Scientist: How does a nanobody grip a site that mixes greasy helical side chains, loop backbone and charged glutamates? The target is coenzyme PQQ synthesis protein D (PqqD) from Eubacteriales, possibly one domain of it.

Target: MAKVVDITEKLNFEESPKLKIKGKELTVNDDAPTMLKVMQLMGGEASINEITQAYELMFGEKERKTIESLGLNFNDFVIVIQSAVELITGETAGE

Starting nanobody, numbered sequentially along the chain: EVQLVESGGGLVQPGGSLRLSCAASGFSFIFHYMSWVRQAPGKGLEWVAVISPTGSTTDYVDSVKGRFTISRDNAKKSLYLQMNSLRAEDTAVYYCARPPPFSRGGPPEDVVRGQGTLVTVSS

Computed backbone of the complex, before any changes:
């Protein structure tokens, strides 16, 4: 007989964090597939392709349309990506 | 291969200043929290300071607040520690460190770190 273990009570199901840019709140996706890609990005010298993939995983379609509407230059776009990575990899309680 | 190379240590009198530098390579420096840890003679590793990827968030162990400043230059992949008002108890090997993601408050022994640079504060 196969063993079945219910682990539901061990899981937290916390809400995803948000960035705020010009008063607009953007949910940053921190689910497991996204975190694995972010870790890939962090572990080596990141290619443009890997940065793009992490961006598309961290920000959903709605969030990406909002970011596009800001008309960011490339340096500011990198700051947005850095801030998102900082937010989901840096656990700072009560900040 | 991840490399962290510290420099700037030396002998200094109490009340003096030193600036430590760290050159990083082999990883995406701009996406990592970075820190300085130190090990005094016969003691374990101690967290000294931490800085966020953008540089917008910093924190320090209480014993160095107001005296030490952590900074980074992401274009040069470099981390710095400005140490002012040095005291004998600051004598230690200082390490440039990359904390593991998702556990910034973990044990200092879990960090990726360089070979260290010795700071001796003595009369």
């Amino acid at each position: 007989m196969a063993k079945v273990v219910d682990i539901t009570e061990k899981l937290n199901f916390e809400e995803s964090p948000k960035l705020k840019i010009k008063g607009k709140e953007l949910t940053v996706n921190d689910d497991a597939p996204t975190m694995l890609k972010v870790m890939q990005l962090m572990g080596g010298e990141a290619s443009i392709n890997e940065i793009t993939q992490a961006y598309e995983l961290m920000f959903g379609e709605k969030e990406r349309k909002t970011i596009e509407s800001l008309g960011l230059n490339f340096n500011d776009f990198v700051i947005v990506i850095q801030s998102a990575v900082e937010l989901i990899t840096g656990e700072t309680a009560g900040e | 291969e991840v490399q962290l190379v510290e420099s700037g240590g030396g002998l200094v009198q109490p009340g003096g200043s030193l600036r430590l530098s760290c050159a990083a390579s082999g990883f995406s420096f701009i996406f990592h929290y970075m820190s300085w840890v130190r090990q005094a003679p016969g003691k374990g590793l101690e967290w000294v300071a931490v800085i966020s990827p953008t540089g917008s968030t910093t924190d320090y162990v209480d014993s160095v607040k107001g005296r030490f400043t952590i900074s980074r230059d992401n274009a040069k992949k470099s981390l710095y520690l400005q140490m002012n008002s040095l005291r004998a108890e600051d004598t230690a090997v200082y390490y440039c460190a990359r904390p593991p993601p998702f556990s910034r408050g973990g044990p200092p022994e879990d960090v990726v770190r360089g070979q260290g640079t010795l700071v001796t504060v003595s009369s």

Colleague: Every structure and outcome here is predicted, and none rests on measured binding. Each mutant is built on the best design so far and compared with it.

Scientist: What do the nanobody substitutions Phe31Leu and Thr57Asp do?

Colleague: Predicted affinity falls sharply, so neither stays. In CDR1, Phe31 nestles against target Leu41, Ile81, Gln82 and Val85, while CDR2's Thr57 grazes target Glu86. The mutant has no reliable pose. Leucine may underfill the patch, or aspartate may repel the glutamate.

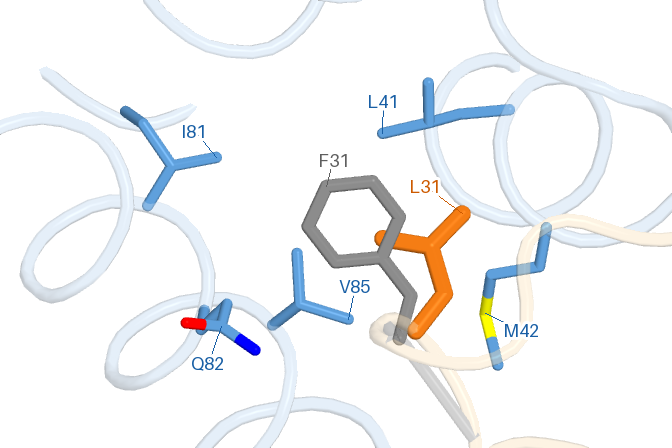
Phe31Leu overlaid on the earlier pose, with the old side chain gray, the new one orange, and target residues including Leu41, Ile81 and Val85 blue. Only one of the repeated predictions is pictured each time, with dashes for its possible hydrogen bonds; the text follows the consensus of the predictions, so the two can differ.

Scientist: And Phe102Leu, in CDR3?

Colleague: It ranks about the same and is not kept. Leucine preserves the ring's contacts with target Met35, Met39 and Thr89, including the backbone hydrogen bond to Thr89, so aromaticity seems dispensable.

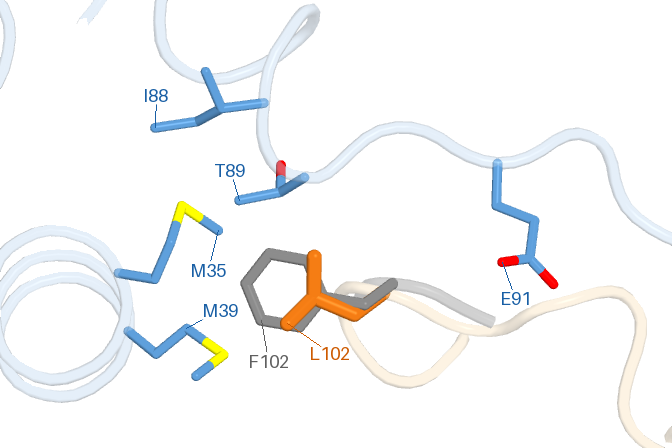
Phe102Leu beside target Met35, Met39 and Thr89.

Scientist: What about Arg104Asn?

Colleague: Predicted affinity hardly moves, and arginine stays. This CDR3 residue rests against target Glu91, whereas the shorter, neutral asparagine only brushes target Gly90 and Glu91. The positive charge apparently adds little here.

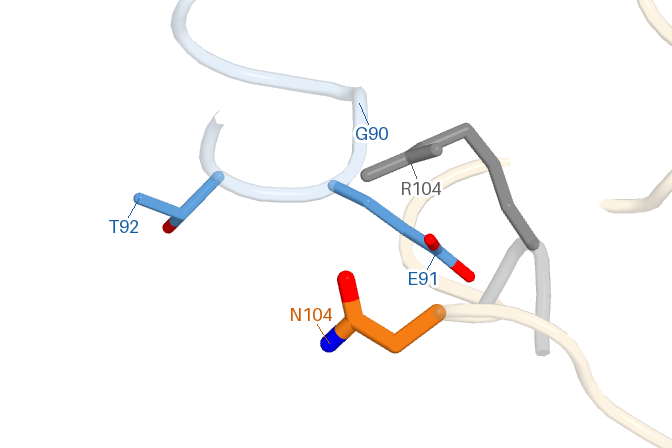
Arg104Asn near target Gly90, Glu91 and Thr92.

Scientist: How does Pro53His fare?

Colleague: It ranks lower and is dropped. The CDR2 proline lies against target Glu86, but the mutant cannot be placed with confidence. Proline's compact, rigid ring may help shape this loop.

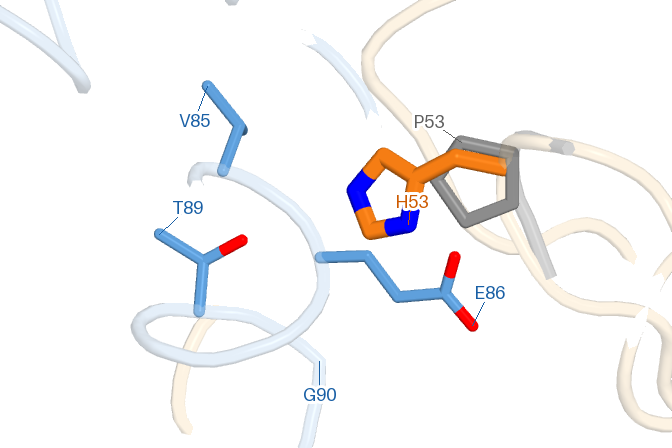
Pro53His with target Val85, Glu86 and Thr89.

Scientist: Suppose Phe31Arg comes with Thr54Tyr?

Colleague: That mutant is expected to be a much weaker binder and is discarded. Its pose is uncertain. Arginine may bring charge into Phe31's largely nonpolar patch, while tyrosine may disrupt the hydrogen bonds from CDR2's Thr54 to target Glu86.

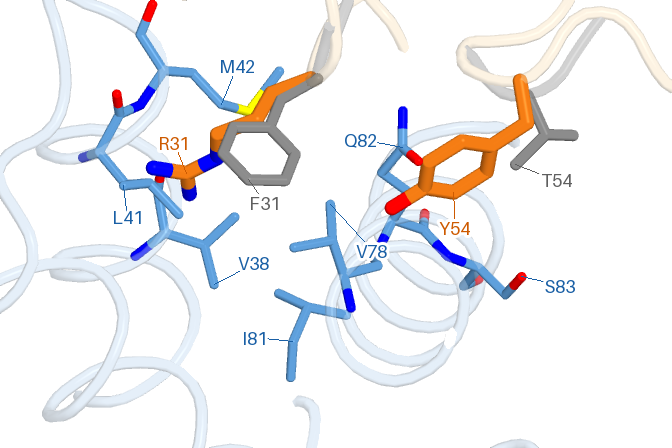
Phe31Arg and Thr54Tyr overlaid on the earlier pose, near target Leu41, Ile81 and Gln82.

Scientist: What happens with Gly105Tyr?

Colleague: It underperforms in silico, so glycine remains. This CDR3 position has no steady target contact beforehand, and the mutant lacks a dependable pose, so contacts don't explain the loss.

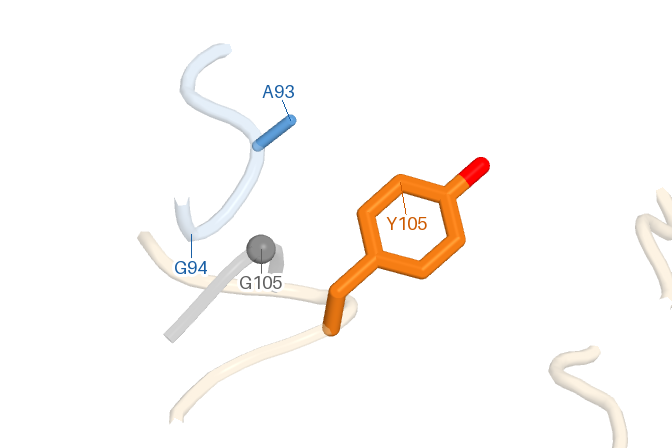
Gly105Tyr near target Ala93 and Gly94.

Scientist: And Phe31Glu alone?

Colleague: It scores far below the best design so far and is rejected. No trustworthy pose emerges. Replacing a ring among target Leu41, Ile81 and Val85 with a carboxylate probably sacrifices hydrophobic contact, and burying a charge is costly.

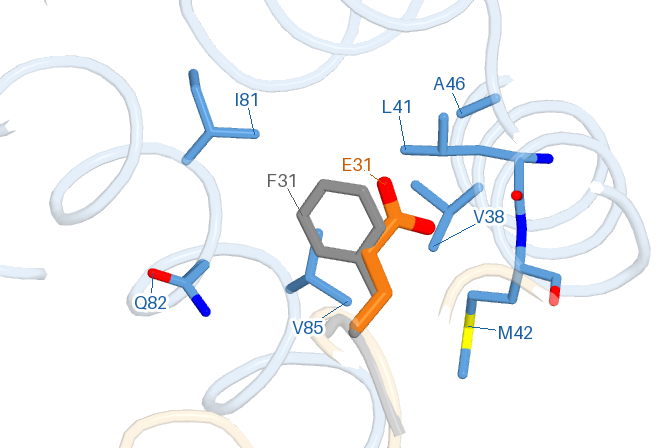
Phe31Glu overlaid on the earlier pose, among target Leu41, Ile81 and Val85.

Scientist: What about His32Ile with Phe102Leu?

Colleague: The ranking is essentially unchanged, and neither is adopted. In CDR1, isoleucine still touches target Met42 but loses histidine's hydrogen bond to its backbone. Leu102 keeps its packing but loses the backbone bond to target Thr89. Those bonds seem expendable or compensated.

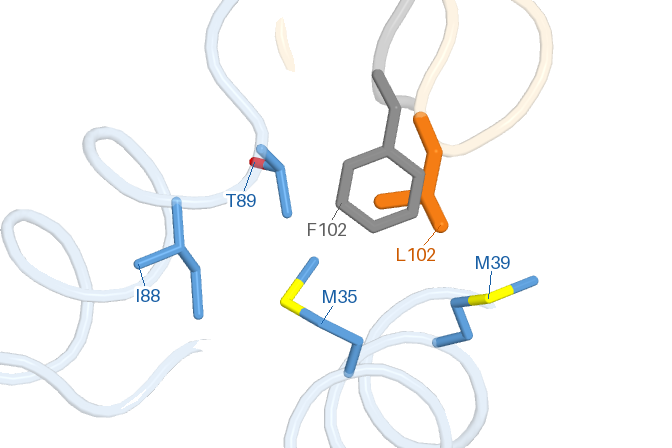
Phe102Leu in the double mutant, with target Met35, Met39 and Thr89.

Scientist: Does Thr57Ser change anything?

Colleague: Predicted affinity stays about level, so threonine remains. A glancing contact with target Glu86 gives way to a hydrogen bond with target Glu91, which may merely replace bonds to water.

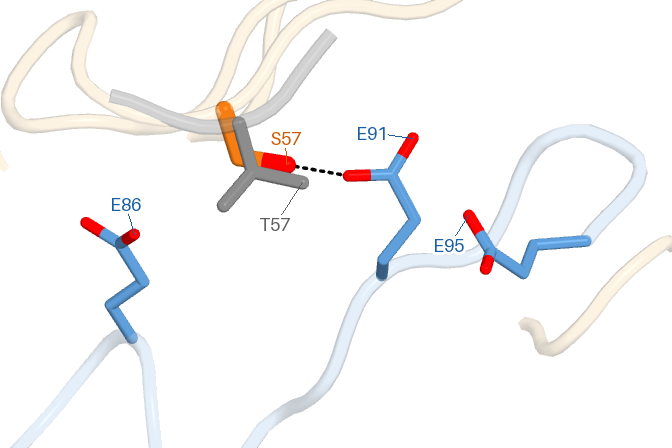
Thr57Ser near target Glu86, Glu91 and Glu95.

Scientist: How about Phe27His with Ser28Tyr, in CDR1?

Colleague: The pair ranks far lower and is set aside. Phe27 only skims the target, but Ser28 hydrogen-bonds to the backbone of target Leu41, Met42, Gly44 and Ala46. Tyrosine may be too large for that niche, though the pose is unresolved and His27 could contribute.

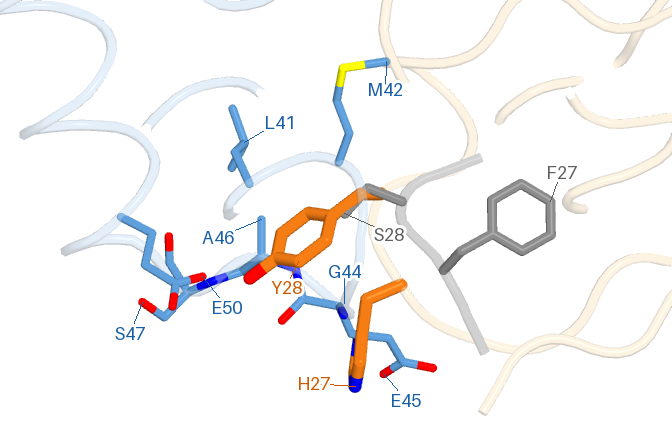
Ser28Tyr and Phe27His overlaid on the earlier pose, near target Leu41, Gly44 and Ala46.

Scientist: And His32Phe?

Colleague: Predicted affinity rises greatly, making this the best design so far. Phenylalanine gives up the hydrogen bond to target Met42 but still lies against that residue. The binder's Gly26 gains a backbone hydrogen bond to target Glu45, and its Ser28 adds contacts with target Met42 and Ala46, although its Phe31 and Tyr33 lose some packing. A nonpolar ring may suit methionine and settle CDR1. Isoleucine brings no gain alongside Leu102, so shape probably matters too.

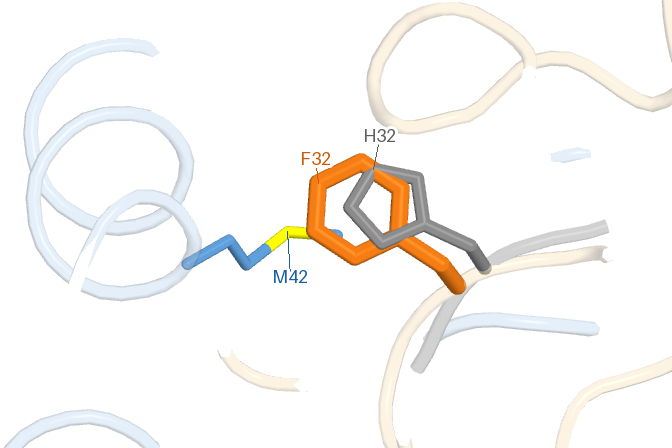
His32Phe beside target Met42.

Scientist: With Phe32 in place, what does Ser103Thr do?

Colleague: It ranks lower and is not retained. Either CDR3 side chain makes only faint contact with target Thr89, which leaves the decline unexplained.

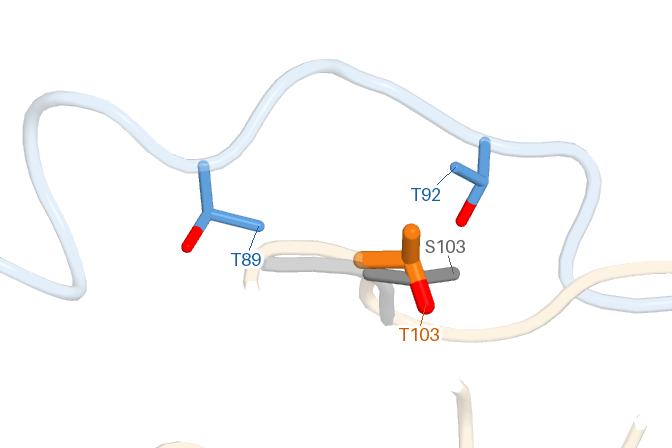
Ser103Thr near target Thr89 and Thr92.

Scientist: What about Phe102Gly with Gly106Ala?

Colleague: The mutant underperforms badly in silico and is dropped. By now Phe102 contacts target Met35, Val38, Met39, Met42, Val85 and Ile88, whereas glycine just skims the surface. Ala106, also in CDR3, loses fleeting contact with the target's tail, and the binder's Ser52 lets go of target Glu86. Emptying the hydrophobic patch is a likely cause, though not isolated.

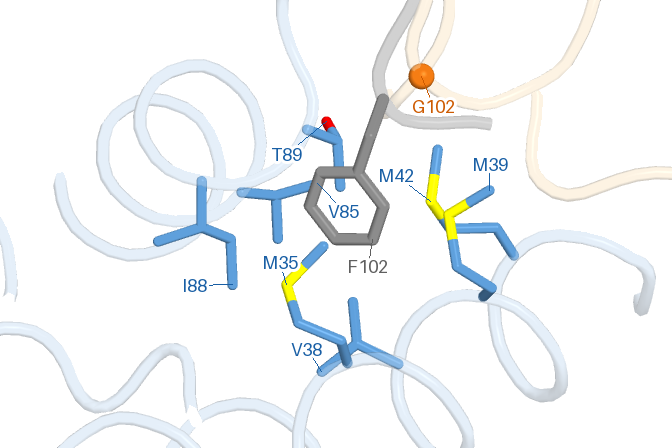
Phe102Gly among target Met35, Val38, Met39 and Ile88.

Scientist: And Ile30Leu with Phe102Gly?

Colleague: Predicted affinity falls steeply, so neither carries forward. CDR1's Ile30 touches target Ala46, and its backbone hydrogen-bonds to target Gln82. The mutant has no convincing pose. Losing the ring at 102 may suffice, but altered branching at 30 could also matter.

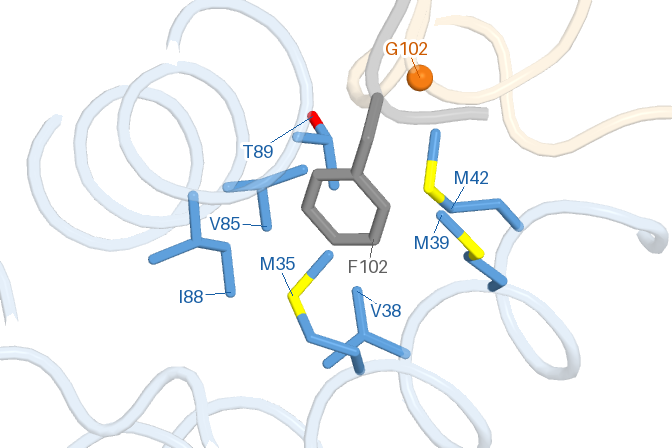
Phe102Gly with target Met39, Met42 and Val85.

Scientist: What if Phe102Leu accompanies Ser103Thr?

Colleague: This mutant scores above the best design so far and replaces it. Leu102 keeps the ring's hydrophobic partners except target Val85, and Thr103 still only brushes target Thr89. The binder's Phe31 gains contact with target Leu41, Ala54 and Val85. Since Ser103Thr alone ranks lower, leucine appears to help in this setting, perhaps by letting Phe31 seat better. It brings no gain in the starting design, so context matters.

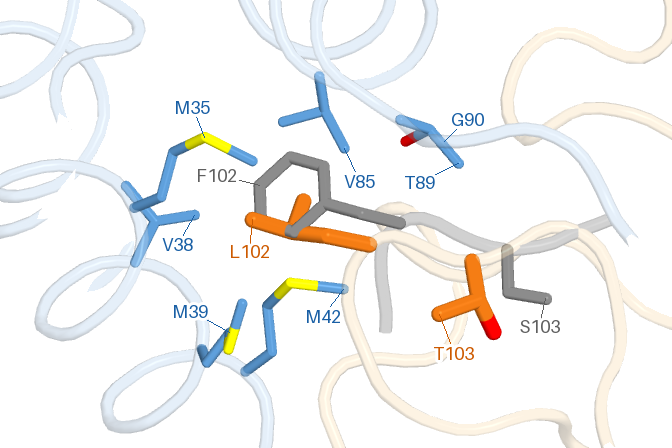
Phe102Leu and Ser103Thr near target Met35, Met39, Met42 and Thr89.

Scientist: From there, how do Ser28Asp and Leu102Val fare?

Colleague: They rank far lower and are discarded, with no secure pose. Aspartate cannot donate hydrogen bonds to the target backbone as Ser28's hydroxyl can, and valine may not reach the target methionines that Leu102 touches. Either could be responsible.

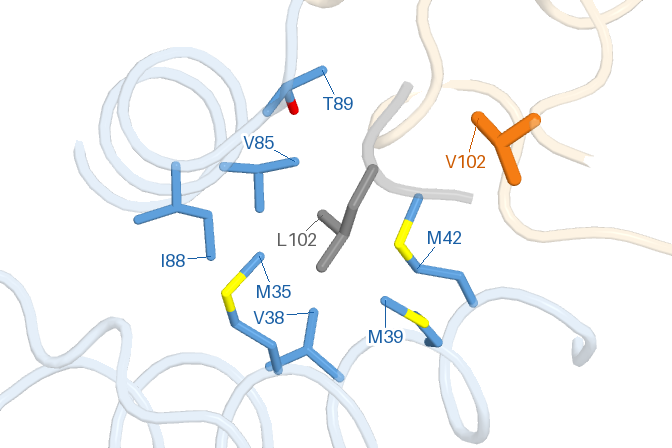
Leu102Val overlaid on the earlier pose, among target Met35, Met39 and Met42.

Scientist: What about Ile30Leu with Phe32His?

Colleague: A much weaker binder is expected, and neither stays. Ile30 and Phe32 lie against target Ala46 and Met42 respectively, while their replacements cannot be placed reliably. Undoing His32Phe plausibly explains much of the loss, but Ile30Leu's share is unknown.

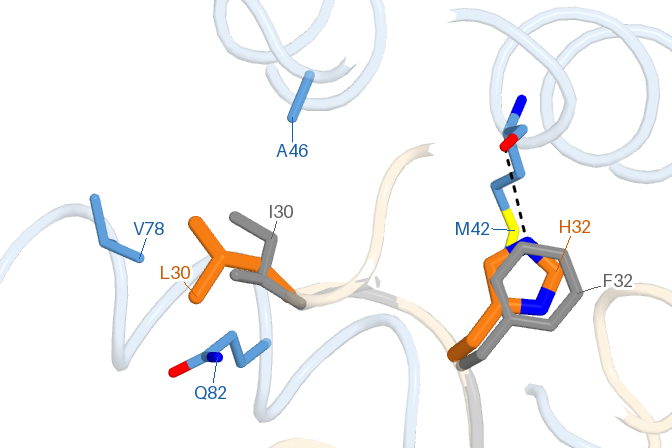
Ile30Leu and Phe32His near target Met42, Ala46 and Gln82.

Scientist: And Gly105Ile?

Colleague: It scores about level and is not adopted. Where glycine has no stable contact, isoleucine grazes target Glu95, while the binder's Arg104 loses its packing against target Glu91. Bulk alone therefore seems not to explain tyrosine's result here.

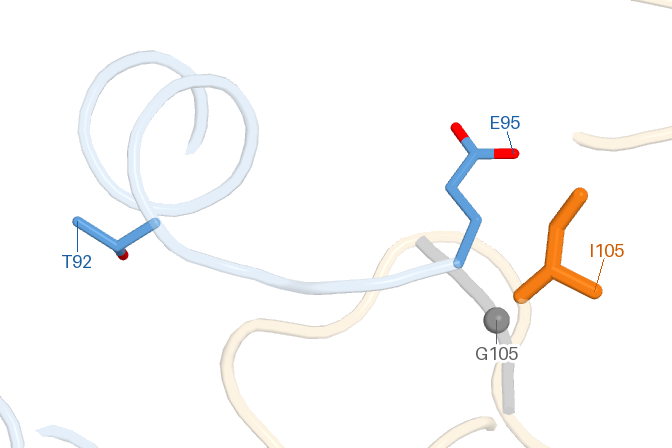
Gly105Ile near target Thr92 and Glu95.

Scientist: Which design is best overall?

Colleague: The one carrying His32Phe, Phe102Leu and Ser103Thr. It ranks far above the start, and its interface is predicted with moderate confidence.

Its sequence: EVQLVESGGGLVQPGGSLRLSCAASGFSFIFFYMSWVRQAPGKGLEWVAVISPTGSTTDYVDSVKGRFTISRDNAKKSLYLQMNSLRAEDTAVYYCARPPPLTRGGPPEDVVRGQGTLVTVSS

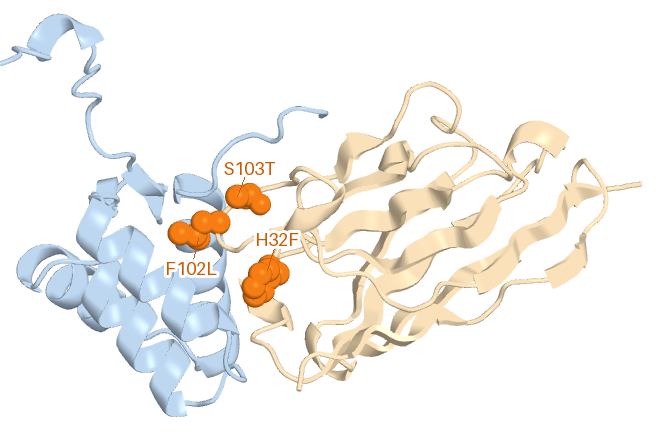
The final complex, with the target pale blue, the binder pale orange, and side chains that differ from the start as orange spheres.

Scientist: So what does this target want from a binder?

Colleague: The predictions favor hydrophobic side chains against its helices: Phe31 in the patch around target Leu41, Ile81 and Val85, Phe32 on target Met42, and Leu102 among the target's methionines. Around that core, they favor small hydrogen-bonding residues, with Ser28 at the target's loop backbone and Thr54, next to Pro53, at target Glu86, although Ser28 and Thr54 change only in double mutants. The binder's Lys77 and Arg104 form salt bridges with target Glu45 and Glu91, but the former is untested and the latter seems replaceable in the starting design.

The predictions disfavor charge at binder position 31, histidine at 53 and tyrosine at 105. Less directly, paired substitutions warn against bulk or charge at 28, and against shrinking 102 below the size of leucine.